Designing a minibinder against an MRH domain-containing protein from Bdelloidea

The binder covers a patch of strands and loops on this MRH domain-containing protein, where hydrophobic side chains lie among charged ones and exposed backbone. The binder has 66 residues and meets this surface with a helix, several strands and their connecting loops.

Target sequence: MMLTIALLLLCLQTHLTEHASINGANTLTKLDCTYQDARFGSIDLSTVGLKGGTPAFRHVLKDAYFYSYNPCYPFSEESSCTNVAICQISKNGSAYYVLGVNSIVSWSITFDGKVTLVYSVVDRQTIVNLSCSTEVDQLVINGEYELRHYNLTLYSKCACWNGC

Starting binder: MKLLKTIDNVSLKELAKFVDDKDVSGSPASKSGILYLHPKNDPDILYVAIYNEKTKKYKIEELELN

This is the structural model for those sequences.
Amino acid sequence: MMLTIALLLLCLQTHLTEHASINGANTLTKLDCTYQDARFGSIDLSTVGLKGGTPAFRHVLKDAYFYSYNPCYPFSEESSCTNVAICQISKNGSAYYVLGVNSIVSWSITFDGKVTLVYSVVDRQTIVNLSCSTEVDQLVINGEYELRHYNLTLYSKCACWNGC
Amino acid sequence: MKLLKTIDNVSLKELAKFVDDKDVSGSPASKSGILYLHPKNDPDILYVAIYNEKTKKYKIEELELN
């Protein structure tokens, strides 16, 4: 199976994702960053995410929770959110939940070019809708639409095909 | 817009209480740690919460929309 065994697993994945070894490979930490499509062109979120461990969007309020998100580059918050893409924080600040990591994501593109990132961790799934916008970068938390399933929307010019 | 007041050194826990007390709905966040907080019962008021990475605290500005 593995001979660099992680590479064999990645060869079995869709051809739409970057090559990477399983677990710990640096190339896996940016799987939520760029996408190439023969019909529509490219998506590149590298200027949306912030380097250096700071999330681009911090403590975005929705219902009983705050949400932090950083595409491309991991960030850490207290407690269990270490090197993550998405962290959910209880309003009283007592609990932190990982909603996604930069290396475990699927790109979903519809027939008409709508783009969704699907982050999956052991017990949670988060979708991030990419919405093309010429305004400043914004994040909307649509909420927890069913138990442990979350919906976010990222507005950015970098969410436009060929926008960045 | 007119700046009415500023509250400094607001922890996340204090921010959570603030948003509950003001009955703030969820709202879009812009990049760079700035939160736009719209109190449901006061449409002429906007709170802007600005995160300080060094202190890990917020500054909250109360703005009057004209």

All structures here are models, and the effects on binding are computed estimates that no experiment has tested. Each mutant is made from the best binder so far, called the incumbent, and is compared with it. Mutations always refer to the binder.

1. What does A16→E do in the first helix? It is predicted to destabilize the complex greatly. The alanine rests against target F66 and K91, whereas the glutamate mutant cannot be placed reliably on the target. The nearby lysine might seem to invite an acid, but a larger, charged side chain probably fits poorly beside the phenylalanine ring.

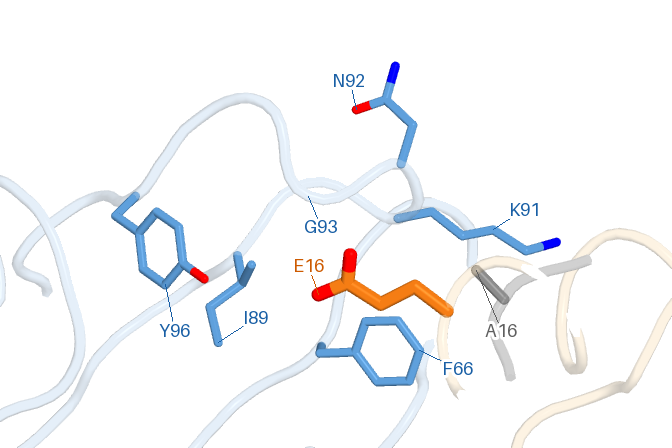
A16→E is shown with the old side chain in gray, the new one in orange and target residues, including F66 and K91, in blue. The close-ups each come from a single predicted structure, whose polar contacts are dashed; the text counts only contacts that most of the models share.

2. How does K31→R, in the second strand, affect binding? Predicted binding is about the same, so lysine stays. It hydrogen-bonds to the backbone of target T47 and V48, lies against V48, L50, A56 and F57, and forms a salt bridge with D137. Arginine keeps the V48 contacts and the salt bridge but gives up the rest, and binder A29 loses its backbone bond to target L139. The retained positive charge may be what makes the exchange tolerable.

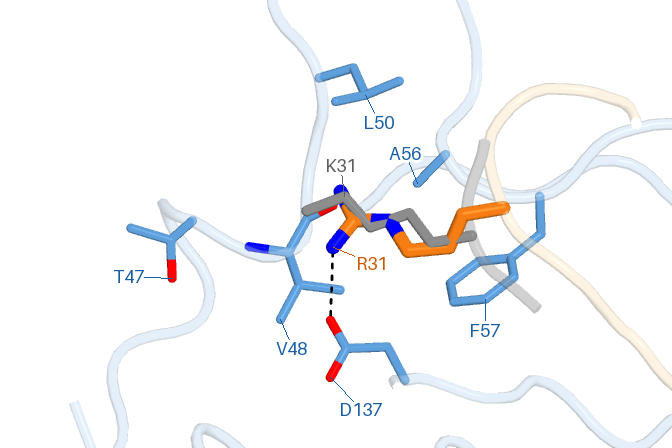
K31→R is shown with target T47, V48, L50, A56, F57 and D137.

3. What follows from K31→Y + S32→I, where that strand runs into a loop? The mutant is predicted to bind more weakly. In the incumbent, K31 pairs with target D137, and the backbone of S32 hydrogen-bonds to that of target A56. The mutant has no dependable bound arrangement. Removing the charge or crowding the loop with a branched side chain could each be responsible.

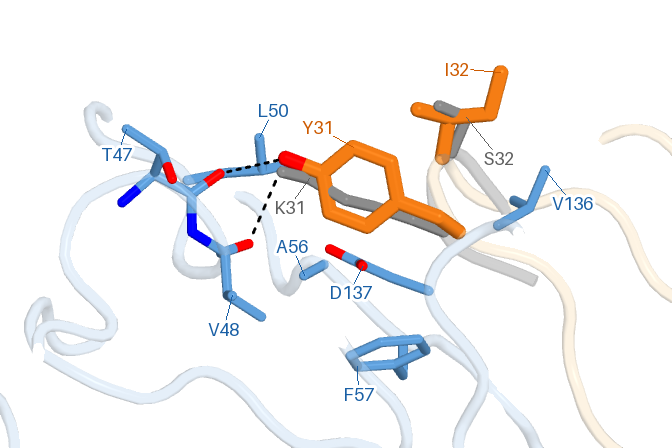
K31→Y + S32→I appears near target V48, A56, F57 and D137.

4. How does the first helix respond to D20→P? Binding is predicted to weaken sharply. Aspartate forms a salt bridge with target K91, and with proline the binder's placement becomes uncertain. Proline lacks both the charge and the backbone NH that helices use for hydrogen bonding, so it may disturb the helix as well as remove the ion pair.

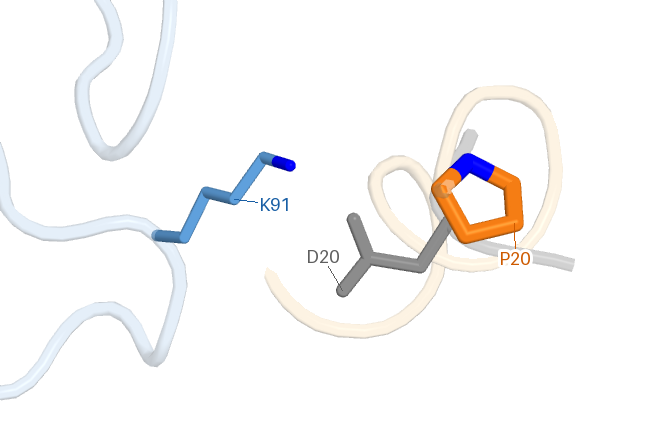
D20→P is laid onto the earlier design's pose beside target K91.

5. What is the effect of Y51→D in the fourth strand? It is predicted to destabilize the complex severely. Tyrosine lies against target R58, and no trustworthy binding mode emerges for the mutant. An aromatic ring offers arginine a broad surface, which a short aspartate probably cannot replace despite its complementary charge.

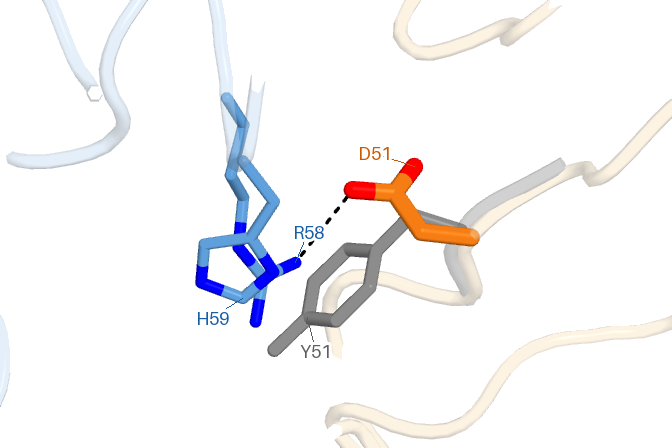
Y51→D is shown beside target R58 and H59.

6. And what about the longer acid, Y51→E? This mutant is also predicted to bind far more weakly. Again the ring that meets target R58 is gone, and the model cannot settle where the binder sits. Since extra reach does not help, the two acids together suggest that this position needs packing surface or tolerates negative charge poorly.

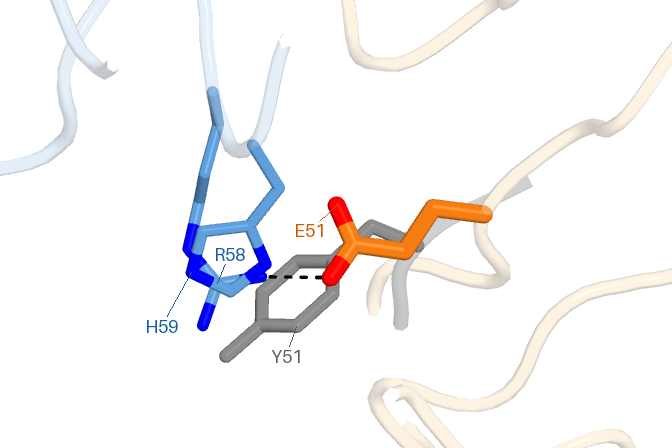
Y51→E is shown beside target R58 and H59.

7. What happens when E53→K reverses a charge in a binder loop? Predicted binding hardly changes, and glutamate is retained. Its salt bridge with target R58 gives way to a glancing contact between the lysine and target T54. Exposed ion pairs often contribute little because water competes for both partners, which may be the case here.

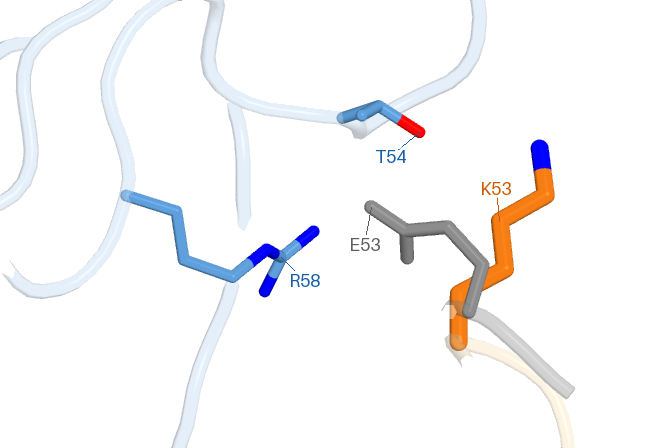
E53→K appears with target T54 and R58.

8. How does P28→S, in the second strand, fare? It is predicted to strengthen binding, and the mutant becomes the incumbent. Proline sits against target Q138 and V140, while serine keeps the Q138 contact and adds a hydrogen bond to it. Nearby, binder V24 now meets target L61, and binder S25 and S27 form backbone hydrogen bonds with target D63 and L61, respectively. Removing the rigid proline plausibly lets this whole segment align with the target's backbone.

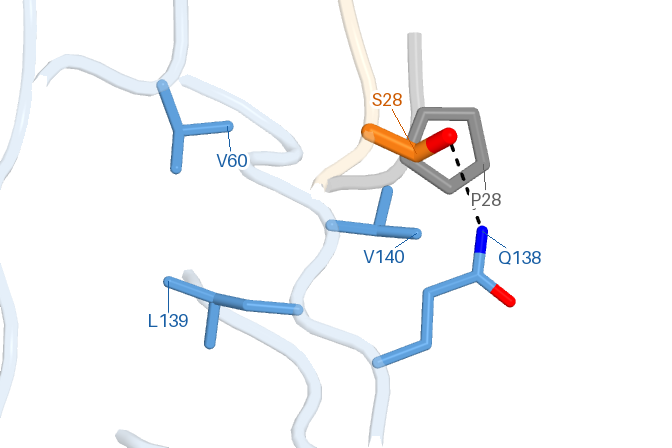
P28→S is shown with target V60, Q138, L139 and V140.

9. What comes of D20→N + S30→A, in the helix and second strand? The pair is predicted to weaken binding greatly. Neutral asparagine only grazes target K91, so the salt bridge disappears, while position 30 makes little contact before or after. The recently gained contacts of binder V24, S25 and S27 also vanish, although binder A29 and Y51 pick up packing on target F57 and H59. Loss of the charge would fit D20→P too, but S30→A may share the responsibility.

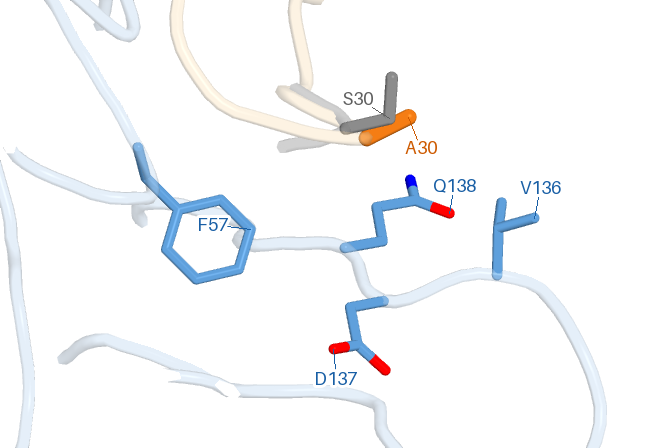
S30→A is shown near target F57, V136, D137 and Q138.

10. What do L12→M + A29→L do in the same helix and strand? They are predicted to destabilize the complex substantially. Methionine keeps leucine's contacts with target H59 and F66 and also reaches I89. At position 29, however, leucine loses alanine's packing against target V60 and its backbone bond to L139. Binder S25 and S28 also lose their bonds to target D63 and Q138. Bulk at 29 may push the strand away, though that mutation is not tested alone.

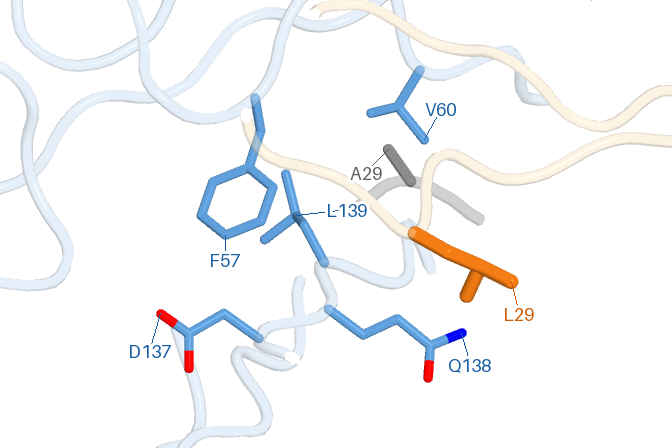
A29→L appears among target F57, V60, D137, Q138 and L139.

11. How does V19→M + G26→S, in the helix and the following loop, compare? This mutant is predicted to bind more tightly, and both mutations are carried forward. Methionine keeps valine's contact with target L61 and extends to F66. Serine settles against target K62, which glycine scarcely reached. These gains seem to outweigh lost packing of binder L15 on target F66 and of binder V24 and S27 on target L61, but neither mutation can take sole credit.

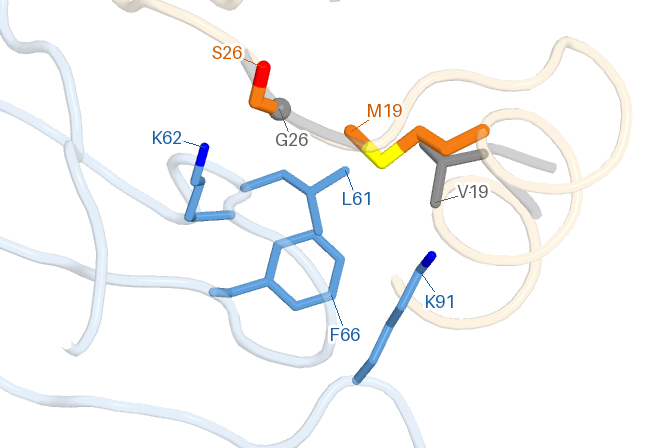
V19→M + G26→S is shown with target L61, K62, F66 and K91.

12. What does S32→G change in the loop after the second strand? It is predicted to stabilize the complex greatly, giving a new incumbent. The backbone bond to target A56 persists, and the differences appear next door: binder K31 regains packing against target L50 and A56 and trades packing on D137 for a backbone hydrogen bond to it. Glycine allows backbone angles that other residues disfavor, which may help the lysine seat itself.

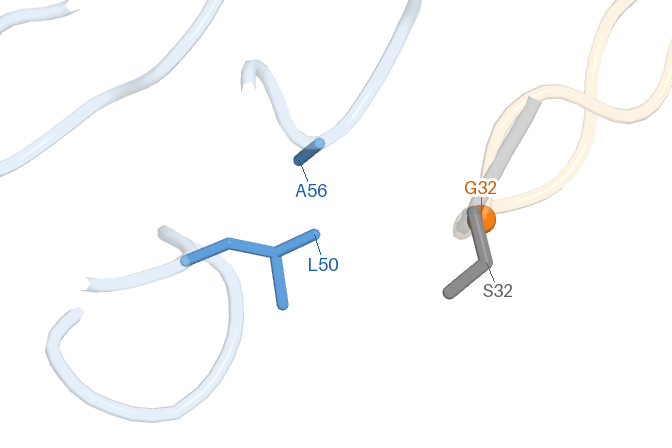
S32→G is shown beside target L50 and A56.

13. What results from S28→Y + K31→L, both in the second strand? Weaker binding is predicted. By now S28 makes only marginal contact, and tyrosine adds packing against target Q138. Leucine still touches target A56 and F57 but lacks lysine's salt bridge and backbone bond with D137, its bond to T47, and its packing on V48 and L50. Those losses are a likely cause, although the tyrosine may contribute.

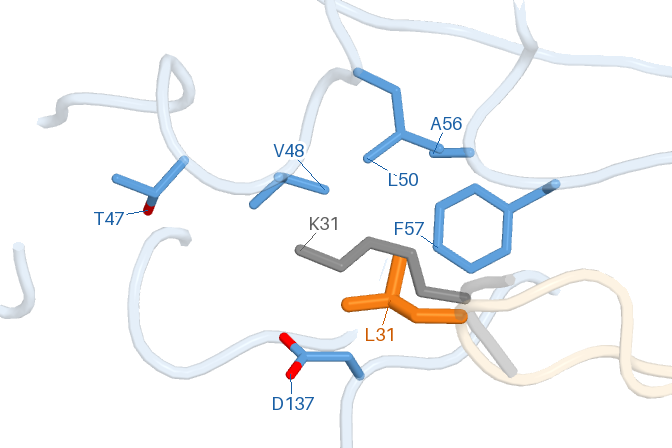
K31→L appears with target T47, V48, L50, A56, F57 and D137.

14. How does S25→V, in the loop before that strand, affect the complex? Its predicted stability is essentially unchanged, and serine stays. Both residues make the same backbone hydrogen bond with target D63. A contact made through the main chain can survive a change of side chain, which probably explains the tolerance.

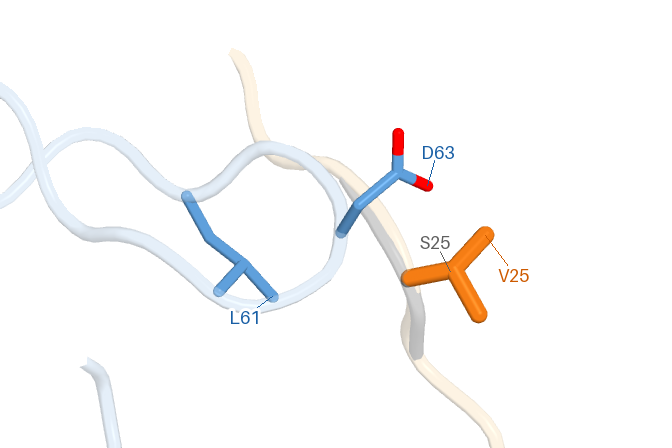
S25→V is shown near target L61 and D63.

15. What happens with S27→Q + S28→Y, where the loop joins the strand? The mutant is predicted to bind much more weakly. Glutamine touches target L61 and still hydrogen-bonds to its backbone, but serine's backbone-to-backbone pairing is lost. Tyrosine again meets target Q138. Binder S25 also loses its bond to target D63, and binder A29 its contact with target V60. The larger side chains may pull the segment out of alignment, though their separate effects are unknown.

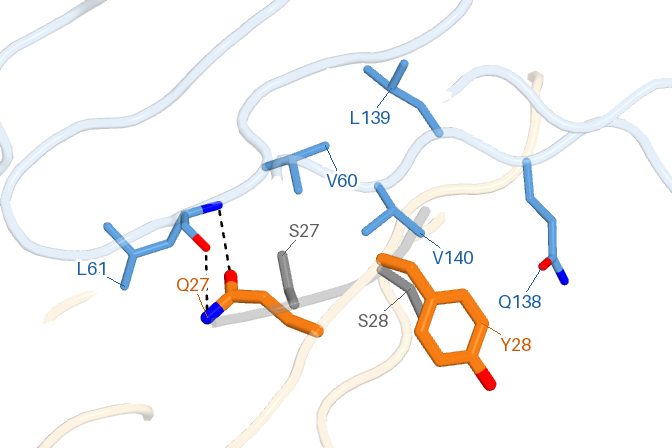
S27→Q + S28→Y appears with target V60, L61, Q138, L139 and V140.

16. What is the consequence of L35→D in the third strand? It is predicted to weaken binding. Leucine nestles against target H59 and V60, whereas aspartate only brushes them and R58. Binder S28 recovers a hydrogen bond to target Q138, but this apparently does not make up for replacing nonpolar packing with a charge that prefers water.

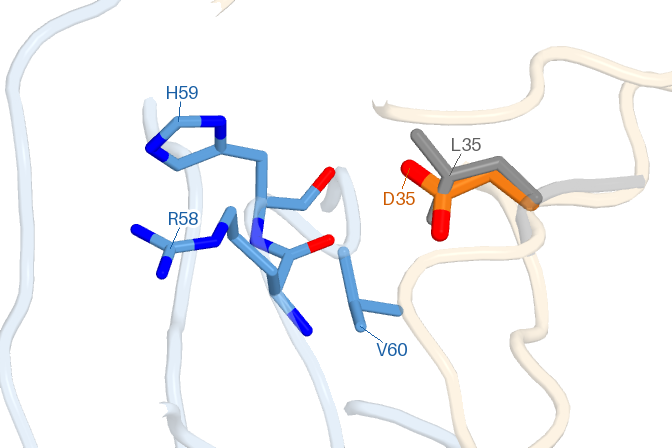
L35→D is shown beside target R58, H59 and V60.

17. How does L12→Y fare in the helix? The mutation is predicted to destabilize the complex. Tyrosine retains leucine's contacts with target H59 and F66, adds I89, K91 and G93, and hydrogen-bonds to the backbone of S90. The contacts do not explain this result, a reminder that touching more of the target need not improve a design.

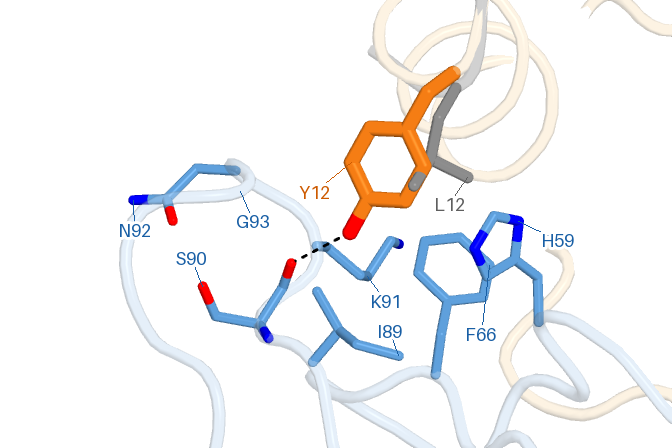
L12→Y appears among target H59, F66, I89, S90, K91 and G93.

18. What do M19→W + S26→A do in the helix and adjoining loop? Together they are predicted to weaken binding, so the incumbent stands. Tryptophan meets the same target residues as methionine, L61 and F66, while alanine largely loses serine's contact with target K62. Either an awkward fit of the rigid ring or the looser loop contact could account for the decline.

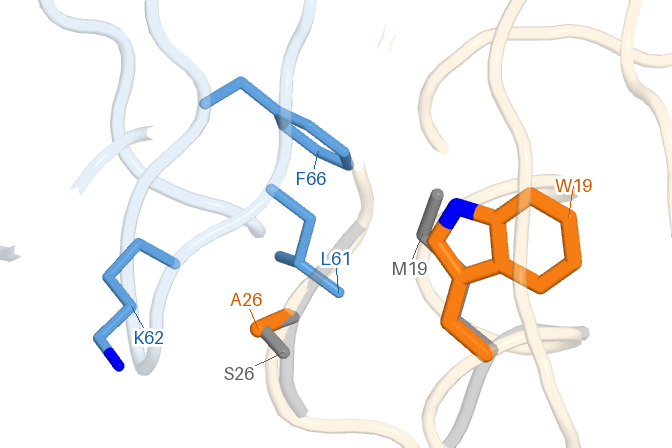
M19→W + S26→A is shown with target L61, K62 and F66.

The best design overall is mutant 12, which carries V19→M + G26→S + P28→S + S32→G. It is predicted to bind far more tightly than the starting binder, and its interface is modeled with confidence.

Final binder: MKLLKTIDNVSLKELAKFMDDKDVSSSSASKGGILYLHPKNDPDILYVAIYNEKTKKYKIEELELN

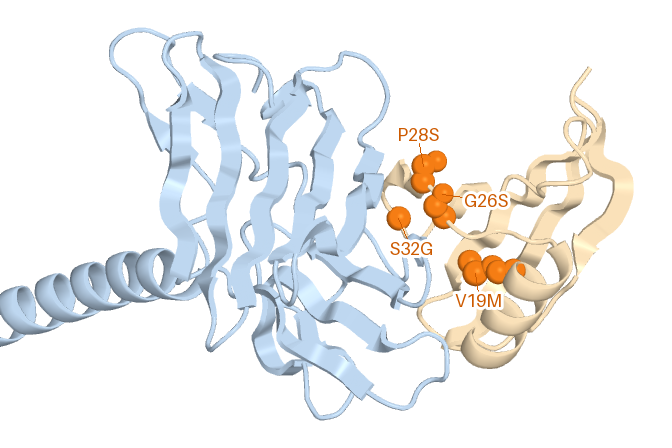
The whole final complex is shown with the target in pale blue, the binder in pale orange and the side chains that differ from the start as orange spheres.

The predictions favor a binder that lays its backbone closely along this target. Binder S25, S27, A29, K31 and G32 pair with the main chain of target D63, L61, L139, D137 and A56, respectively. Small residues suit most of this stretch, with serine preferred over proline at 28 and glycine strongly preferred over serine at 32, while 25 also accepts valine. Position 31 appears to need a long, positive side chain, lysine or arginine, that reaches target D137.

Around that segment, the predictions favor nonpolar packing over target H59, V60, L61 and F66, supplied by binder L12, A16, M19 and L35. The evidence for M19 comes only together with S26, which meets target K62. Binder Y51 is best kept against target R58, and D20 opposite target K91, whereas the salt bridge from binder E53 seems dispensable. The changes to avoid are acids at binder positions 16, 35 and 51, proline at 20 and tyrosine at 12. On the less certain evidence of paired mutations, so are bulky side chains at 27 to 29 and loss of the charge at 20 or 31.